Side-chain substitutions in a nanobody against the PknB PASTA domain

The target is the PASTA domain of the serine/threonine-protein kinase PknB from Mycolicibacterium smegmatis.

Target sequence: GPEQALVPDVAGLTPTQARQKLKDAGFEKFRESPSPSTPEQKGRVLATNPQANQTAAIINEITIVVGA

Starting nanobody, numbered sequentially along the chain: EVQLLESGGGEVQPGGSLRLSCAASGFTLSKYIMSWYRQAPGKQREWVSTITTSGITVYAESVKGRFTISRDNAKNTLYLQMSSLRAEDTAVYYCAAYAYYVDEDGDVYVSPFDYWGQGTLVTVKP

Co-folded model of the target and the binder:
Amino acid sequence: GPEQALVPDVAGLTPTQARQKLKDAGFEKFRESPSPSTPEQKGRVLATNPQANQTAAIINEITIVVGA
Amino acid sequence: EVQLLESGGGEVQPGGSLRLSCAASGFTLSKYIMSWYRQAPGKQREWVSTITTSGITVYAESVKGRFTISRDNAKNTLYLQMSSLRAEDTAVYYCAAYAYYVDEDGDVYVSPFDYWGQGTLVTVKP
């Protein structure tokens, strides 16, 4: 079956830092999605899908929700 | 006619729970990014929580772990389950719909639609 890895927790990081941490864990496909946020969270990762600490195939696209 | 109608507000003791509902009519709720906002007297409206079109949920830090956003697409209704309520949660709560999403190809879409409900009051007693 497809190779799998644990999704690291990237909440609070910038999108660039989050992509790098996800790449280090083996993931290669990323998409950003905006969400309203507090001023403190603006420009920072709020969540991913698949979620942090879940196992996912490394070929899957990770959606990174970024505060706007 | 597009309408959002919030309900479920009321008075509650500190530490209590309430579930807010937002019934949508005139549009399909699941096609929009749906959010809850709140406004306390004398303060600016602040974002509380969002559920994306794909179902990803996000929260303001002040409510994380205490509030849960969800939706029931069959009922065309958005929910906010609130627990461990505090005096600072006292506010009028609004739901809002945004046609602002990222498709599977990564393209960002922004619609001119921006809908707000009338609000429902939550009072957490001192």

All structures and binding outcomes here are computed predictions, with no affinity measurements behind them.

The first candidate puts valine in place of both Ile33 in the binder's CDR1 loop and Ile56 in CDR2. It ranks lower than the starting design. Each side chain loses a carbon, but neither nanobody can be placed reliably on the target, so contacts offer no explanation.

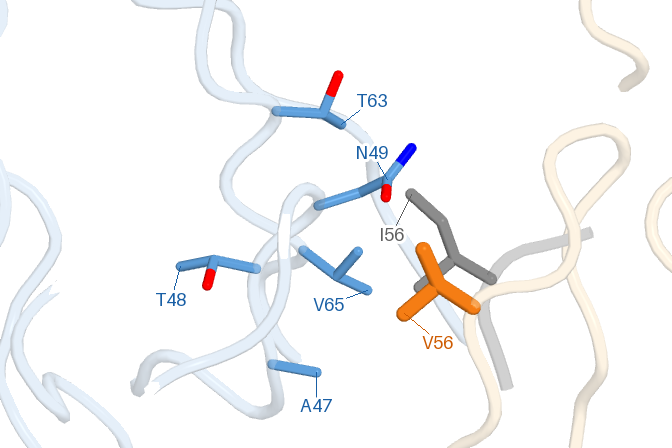
Valine in place of Ile56 near target Asn49, Thr63 and Val65, with the old side chain gray, the new one orange and target residues blue. In every panel, a dashed line is a polar contact in that particular model; the discussion ignores those that don't recur across predictions.

With phenylalanine in place of Val58 in CDR2, and leucine for Tyr100 and tyrosine for Asp103 in CDR3, the modelled interaction gets weaker. Aromatic rings are redistributed and a charge is removed, yet the binding mode remains unresolved.

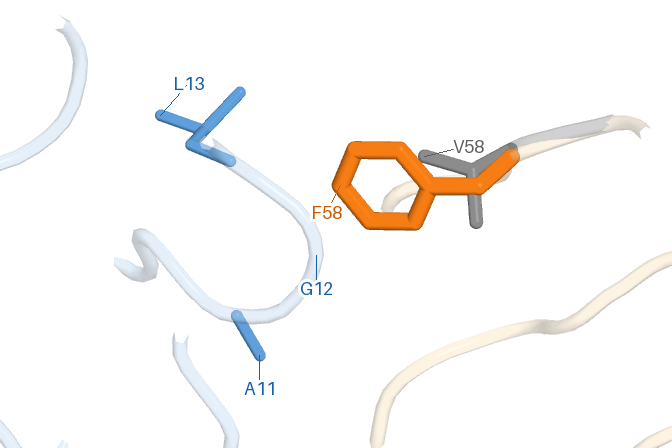
Phenylalanine in place of Val58 near target Ala11, Gly12 and Leu13, with the old binder overlaid on the new pose.

Methionine in place of Val58, together with leucine for Tyr100 and aspartate for both Glu104 and Gly106 in CDR3, is expected to reduce affinity. Without a dependable model of the complex, the loss cannot be traced to any one residue.

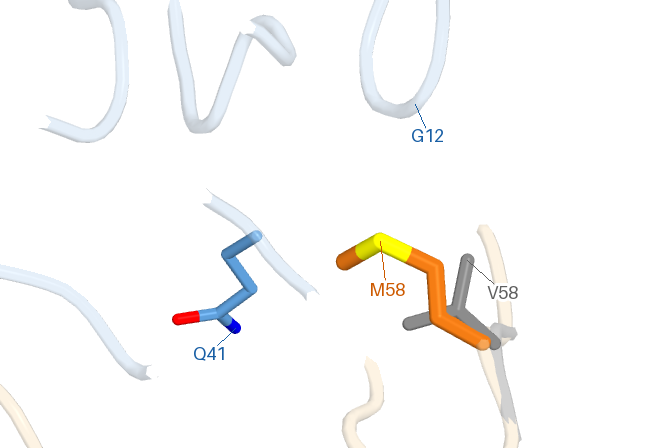
Methionine in place of Val58 near target Gly12 and Gln41, with the old binder overlaid on the new pose.

The next candidate has phenylalanine in place of Ile33 and of CDR3's Val102, isoleucine for Thr50 in CDR2, and aspartate for Glu104. It ranks lower, leaving the starting sequence as the best design so far. The added hydrophobic bulk does not settle the nanobody on a site.

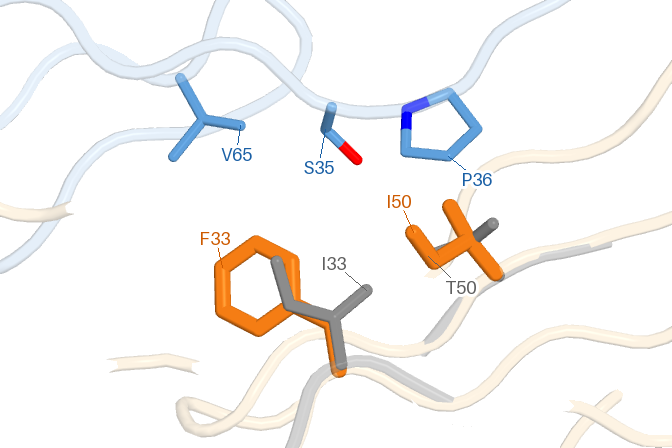
Isoleucine for Thr50 and phenylalanine for Ile33 near target Ser35, Pro36 and Val65, with the old binder overlaid on the new pose.

Glutamate in place of Ser54 in CDR2, with histidine for Ala99 and glutamate for Tyr109 in CDR3, is predicted to stabilize the complex. All three substitutions are carried forward. A credible binding mode now appears, in which Glu54 forms a salt bridge with target Arg31, something a short, neutral serine cannot do. His99 makes no lasting contact, and Glu109 only grazes target Pro34. The charge pair is the most plausible source of the gain, although it is not tested alone.

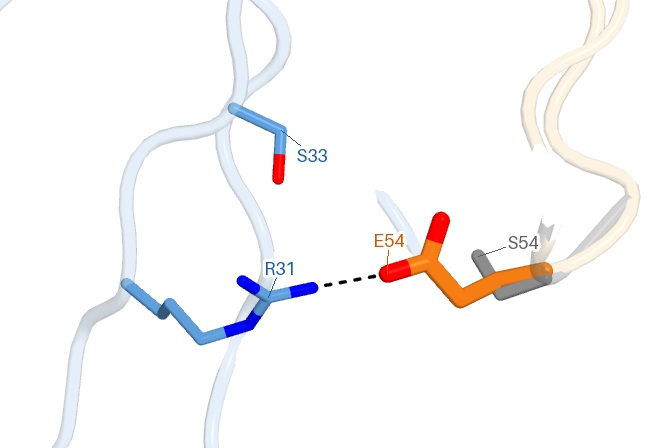
Glutamate in place of Ser54, with target Arg31 and Ser33.

On this new background, valine in place of CDR2's Thr52 and Ile56, with lysine for Glu109, makes the modelled interaction weaker. Val56 keeps isoleucine's contacts with target Asn49, Thr63 and Val65, and Val52 begins to brush the surface. However, Lys109 makes no steady contact, binder Val108 and Val110 lose their packing against target Pro34, and Glu54 loses its salt bridge while gaining a hydrogen bond to target Ser33. These losses probably outweigh the gains.

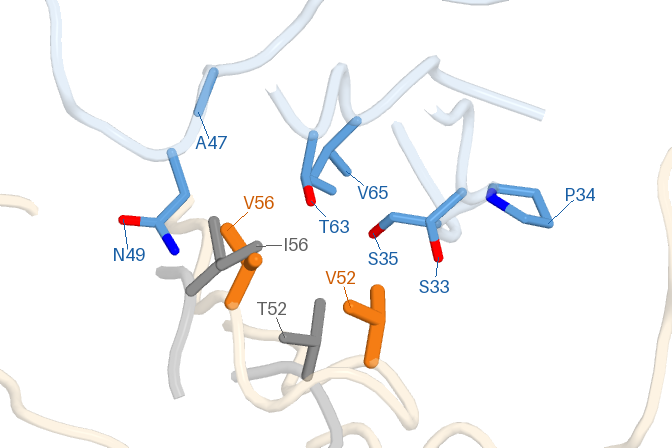
Valine in place of Ile56 and Thr52, with target Ser33, Asn49, Thr63 and Val65.

Isoleucine in place of Thr53 in CDR2 and serine for Asp114 in CDR3 leave the ranking essentially unchanged, and neither is kept. Both positions lack a steady target contact before and after, which may explain their tolerance.

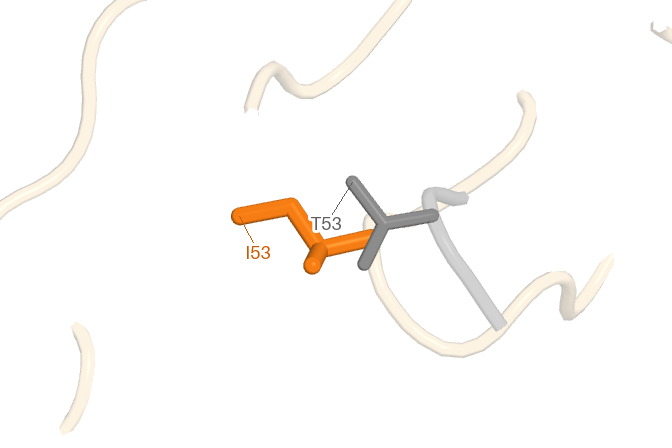
Isoleucine in place of Thr53, with no target residue near enough to show.

A candidate with valine in place of Ile56, lysine for Glu109 and leucine for Val110 in CDR3 probably ranks lower. Leu110 reaches beyond valine's partner, target Pro34, to Pro36 and Ala68. Meanwhile Val56 loses target Thr63, and position 109 loses its light contact with Pro34. Both candidates carrying Lys109 appear to fare poorly, which casts suspicion on the charge reversal, but they also share Val56.

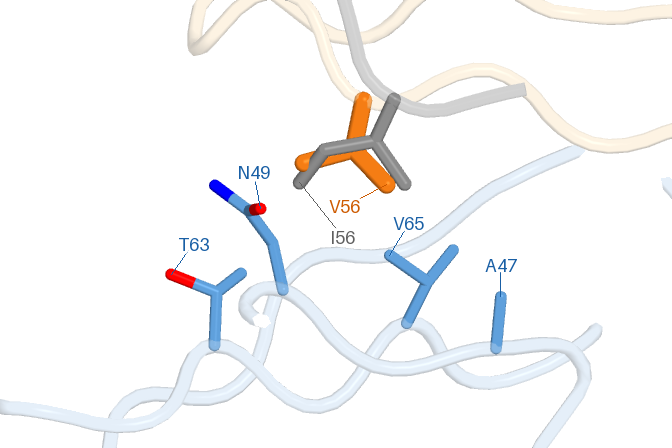
Valine in place of Ile56, with target Ala47, Asn49, Thr63 and Val65.

With glycine in place of Ser111 and aspartate for Pro112, predicted affinity stays about level, and the pair is set aside. Such substitutions can loosen a backbone, but neither the old nor the new residues in this stretch of CDR3 engage the target steadily.

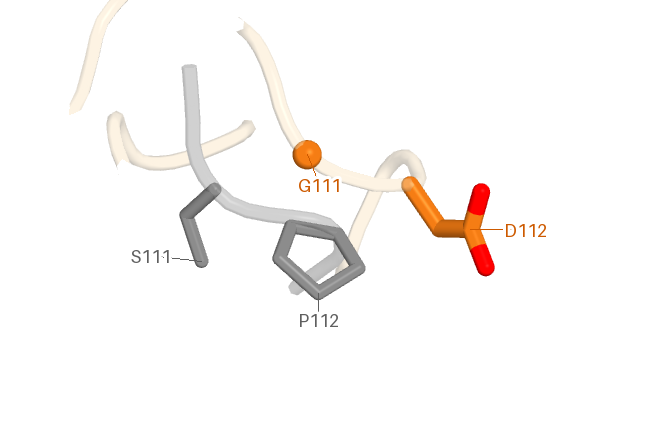
Glycine for Ser111 and aspartate for Pro112, with no target residue near enough to show.

Valine in place of Ile33, Thr52 and Ile56, combined with leucine for Val110, ranks alongside the best design so far without displacing it. Val52 rests against target Ser33 and Val65, where threonine had no steady partner, and Leu110 again spans target Pro34, Pro36 and Ala68. Val56 preserves the existing contacts, and Val33 remains peripheral. The broader packing brings no evident net benefit.

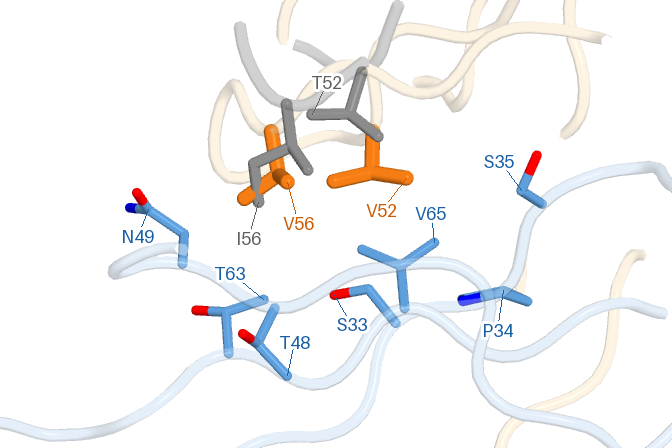
Valine in place of Ile56 and Thr52, with target Ser33, Pro34, Asn49, Thr63 and Val65.

Glutamine in place of Glu54, tyrosine for Thr57 and leucine for Tyr59, all in CDR2, plus leucine for Val110, are predicted to destabilize the complex. Neutral glutamine hydrogen-bonds to target Ser33 but cannot keep the salt bridge with Arg31. Position 59 loses a backbone hydrogen bond to target Gln41, and position 57 a glancing contact with target Ala47. The wider reach of Leu110 apparently cannot make up for the missing polar interactions.

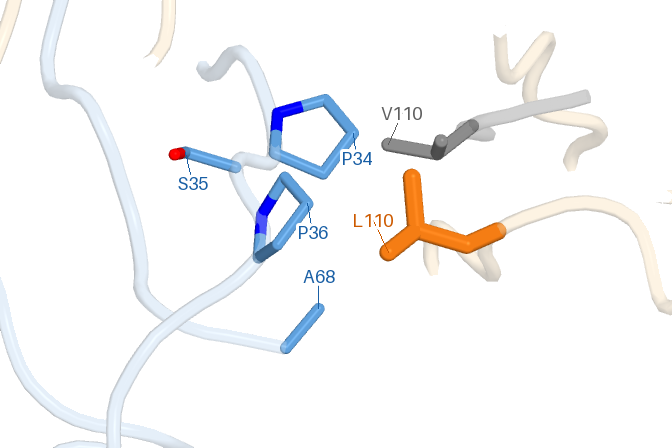
Leucine in place of Val110, with target Pro34, Ser35, Pro36 and Ala68.

Another candidate takes valine in place of Ile33 and Thr52, and leucine for Val110. The modelled interaction gets weaker. Leu110 makes its wider contacts and Val33 stays marginal, but Val52 meets target Ser33 without reaching Val65. Binder Val58 loses its own contact with Val65, and the Glu54 salt bridge disappears. The same substitutions held level when Val56 accompanied them, suggesting that in this setting the smaller residue at 56 lets CDR2 sit better.

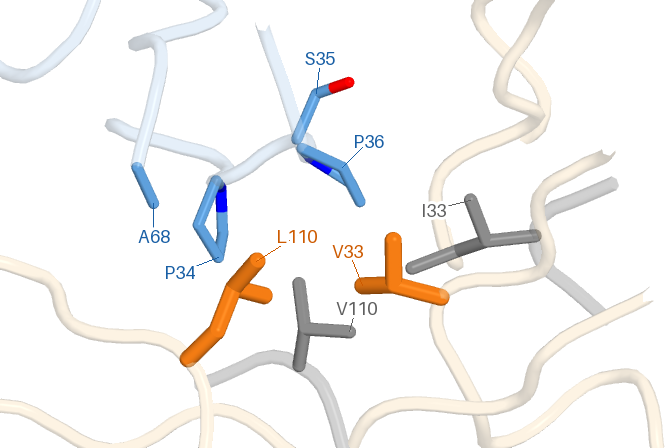
Leucine for Val110 and valine for Ile33, with target Pro34, Ser35, Pro36 and Ala68.

Valine in place of Thr52 and Ile56, asparagine for His99 and leucine for Val110 are together expected to enhance affinity. This becomes the best design so far. Both valines lie against target Val65, a natural partner for small nonpolar side chains, while Leu110 covers target Pro34, Pro36 and Ala68. Glu54 keeps its salt bridge and adds a hydrogen bond to target Ser33. The earlier candidate with Val52, Val56 and Leu110 made much the same contacts and only held level. The difference lies in keeping Ile33, introducing Asn99, or both, and since Asn99 has no steady target partner, the contacts leave the reason open.

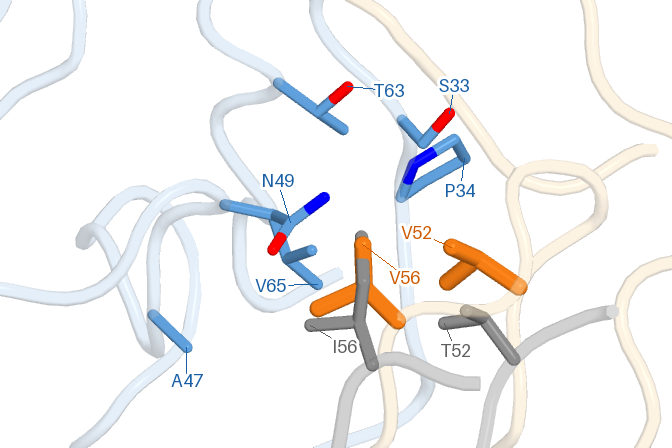
Valine in place of Ile56 and Thr52, with target Ser33, Ala47, Asn49, Thr63 and Val65.

With tyrosine in place of Glu54 and glutamate for Val58, the modelled interaction gets far weaker, and the binder no longer has a reliable placement. Tyrosine cannot supply the charge that paired with target Arg31. Glutamate brings a carboxylate to where valine lay against target Leu46 and Val65, a nonpolar patch with little to repay its loss of water. Either substitution could account for the result.

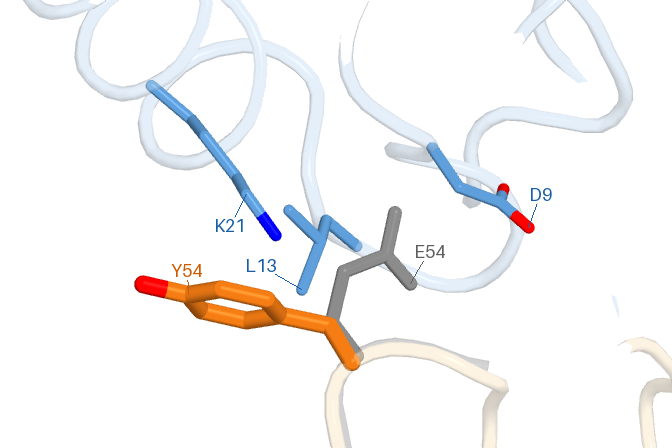
Tyrosine in place of Glu54 near target Asp9, Leu13 and Lys21, with the old binder overlaid on the new pose.

A candidate with aspartate in place of Glu54, isoleucine for Tyr100 and lysine for Leu110 ranks lower. The shorter acid still pairs with target Arg31, but gives up glutamate's packing and hydrogen-bonds to target Thr63 instead of Ser33. Ile100 keeps tyrosine's contact with target Pro34, whereas Lys110 and the binder's framework Tyr37 both lose target Pro36. A salt bridge alone thus seems insufficient, and poorer coverage of the proline may contribute.

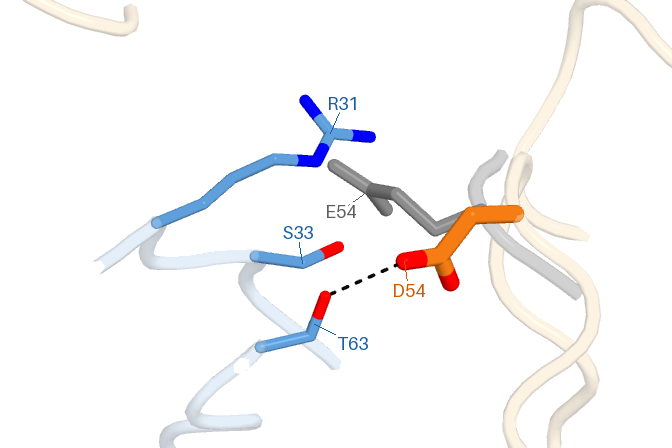
Aspartate in place of Glu54, with target Arg31, Ser33 and Thr63.

Phenylalanine in place of Tyr98 and aspartate for Pro112, both in CDR3, are predicted to stabilize the complex slightly, and both are carried forward. Phe98 lies against target Pro36 as tyrosine did, while position 112 still has no steady partner. Dropping a hydroxyl may suit the nonpolar proline ring, but the contacts are unchanged and neither substitution is isolated.

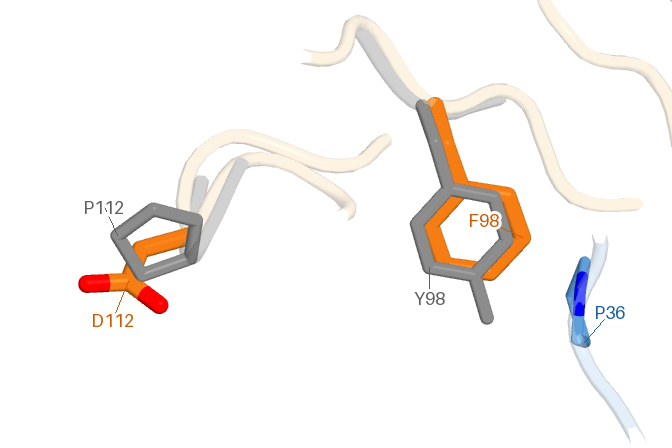
Phenylalanine for Tyr98 and aspartate for Pro112, with target Pro36.

Isoleucine in place of Thr53 and leucine for Phe113 in CDR3 make little difference to predicted affinity and are not retained. Ile53 merely skims target Ser33, and position 113 stays out of contact. Elsewhere, binder Ile33 gains packing against target Pro34 while Val58 loses target Val65, perhaps an even exchange.

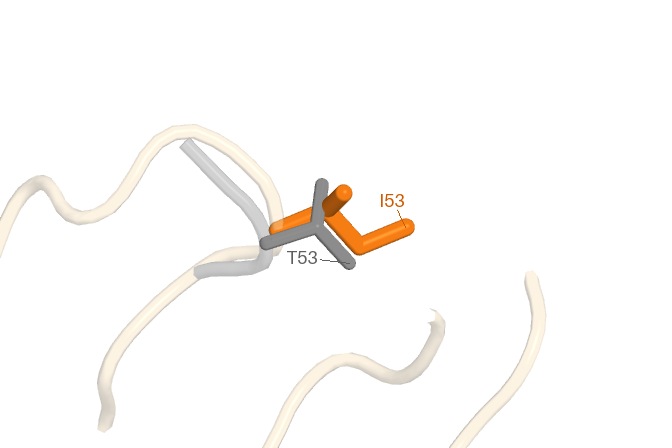
Isoleucine in place of Thr53, with no target residue near enough to show.

Aspartate in place of the binder's Ser35 in CDR1, with isoleucine for Phe98, is expected to reduce affinity sharply. No trustworthy binding mode remains. Both original residues meet target Pro36, the serine lightly and the phenylalanine more fully. A charge beside this proline, the loss of an aromatic partner for its ring, or both may be responsible.

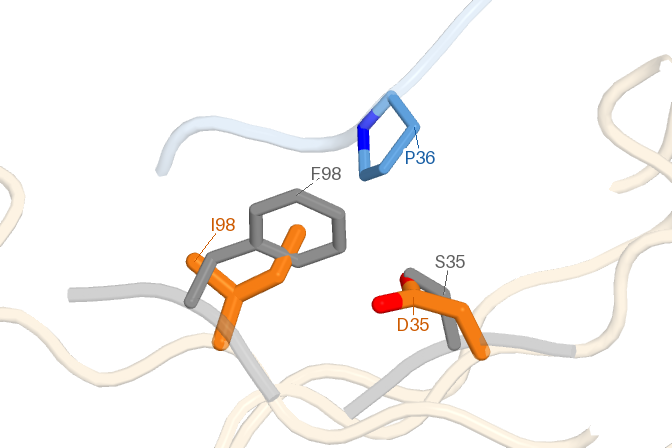
Isoleucine for Phe98 and aspartate for binder Ser35, with target Pro36.

With threonine in place of Val52, serine for Val56 and valine for Leu110, the candidate ranks far lower, and its position on the target becomes uncertain. The substitutions remove nonpolar surface that covered target Val65, Pro34 and Pro36. Thr52 and Val110 were compatible with a defined complex earlier, so the likeliest cause is Ser56, which may be too small and polar to replace valine against target Asn49, Thr63 and Val65. A combined effect is also possible.

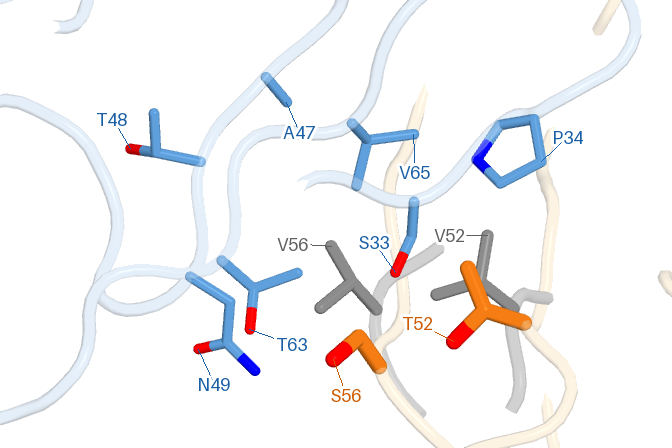
Serine for Val56 and threonine for Val52, with target Ser33, Asn49, Thr63 and Val65.

The best design overall is the candidate that introduces Phe98 and Asp112, while inheriting Val52, Glu54, Val56, Asn99, Glu109 and Leu110. It ranks far higher than the starting nanobody, and its interface is predicted with moderate confidence.

Final sequence: EVQLLESGGGEVQPGGSLRLSCAASGFTLSKYIMSWYRQAPGKQREWVSTIVTEGVTVYAESVKGRFTISRDNAKNTLYLQMSSLRAEDTAVYYCAAFNYYVDEDGDVELSDFDYWGQGTLVTVKP

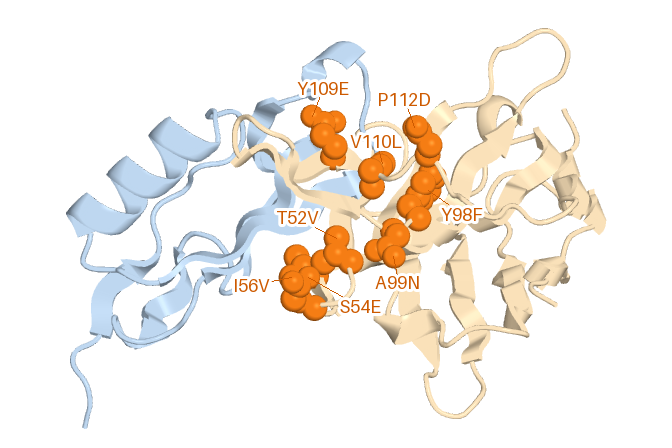
The whole final complex, with the target pale blue, the binder pale orange and side chains that differ from the start as orange spheres.

The predictions favor a binder that combines a charge pair with close nonpolar packing along the target's strands. At binder position 54 they favor glutamate, which pairs with target Arg31 and hydrogen-bonds to Ser33. Beside it, compact valines at 52, 56 and 58 surround target Val65 and extend to Ser33, Leu46, Asn49 and Thr63. The target's prolines are best served by aromatic and aliphatic partners: binder Tyr37, Trp47 and Phe98 on Pro36, Tyr100 and Val108 on Pro34, and Leu110 across both. Binder Thr50 adds a hydrogen bond to target Ser35.

The predictions disfavor candidates that remove or shorten the acid at 54, put serine at 56, give up the ring at 98, place lysine at 109, or bring charge to the nonpolar contacts at binder positions 35, 58 and 110. Each of these cautions is inferred from substitutions made in groups. Positions 53 and 111 to 114 tolerate the substitutions tried, so the features to preserve are the glutamate facing target Arg31 and the uncharged, well-fitted side chains over its Val65, Pro34 and Pro36.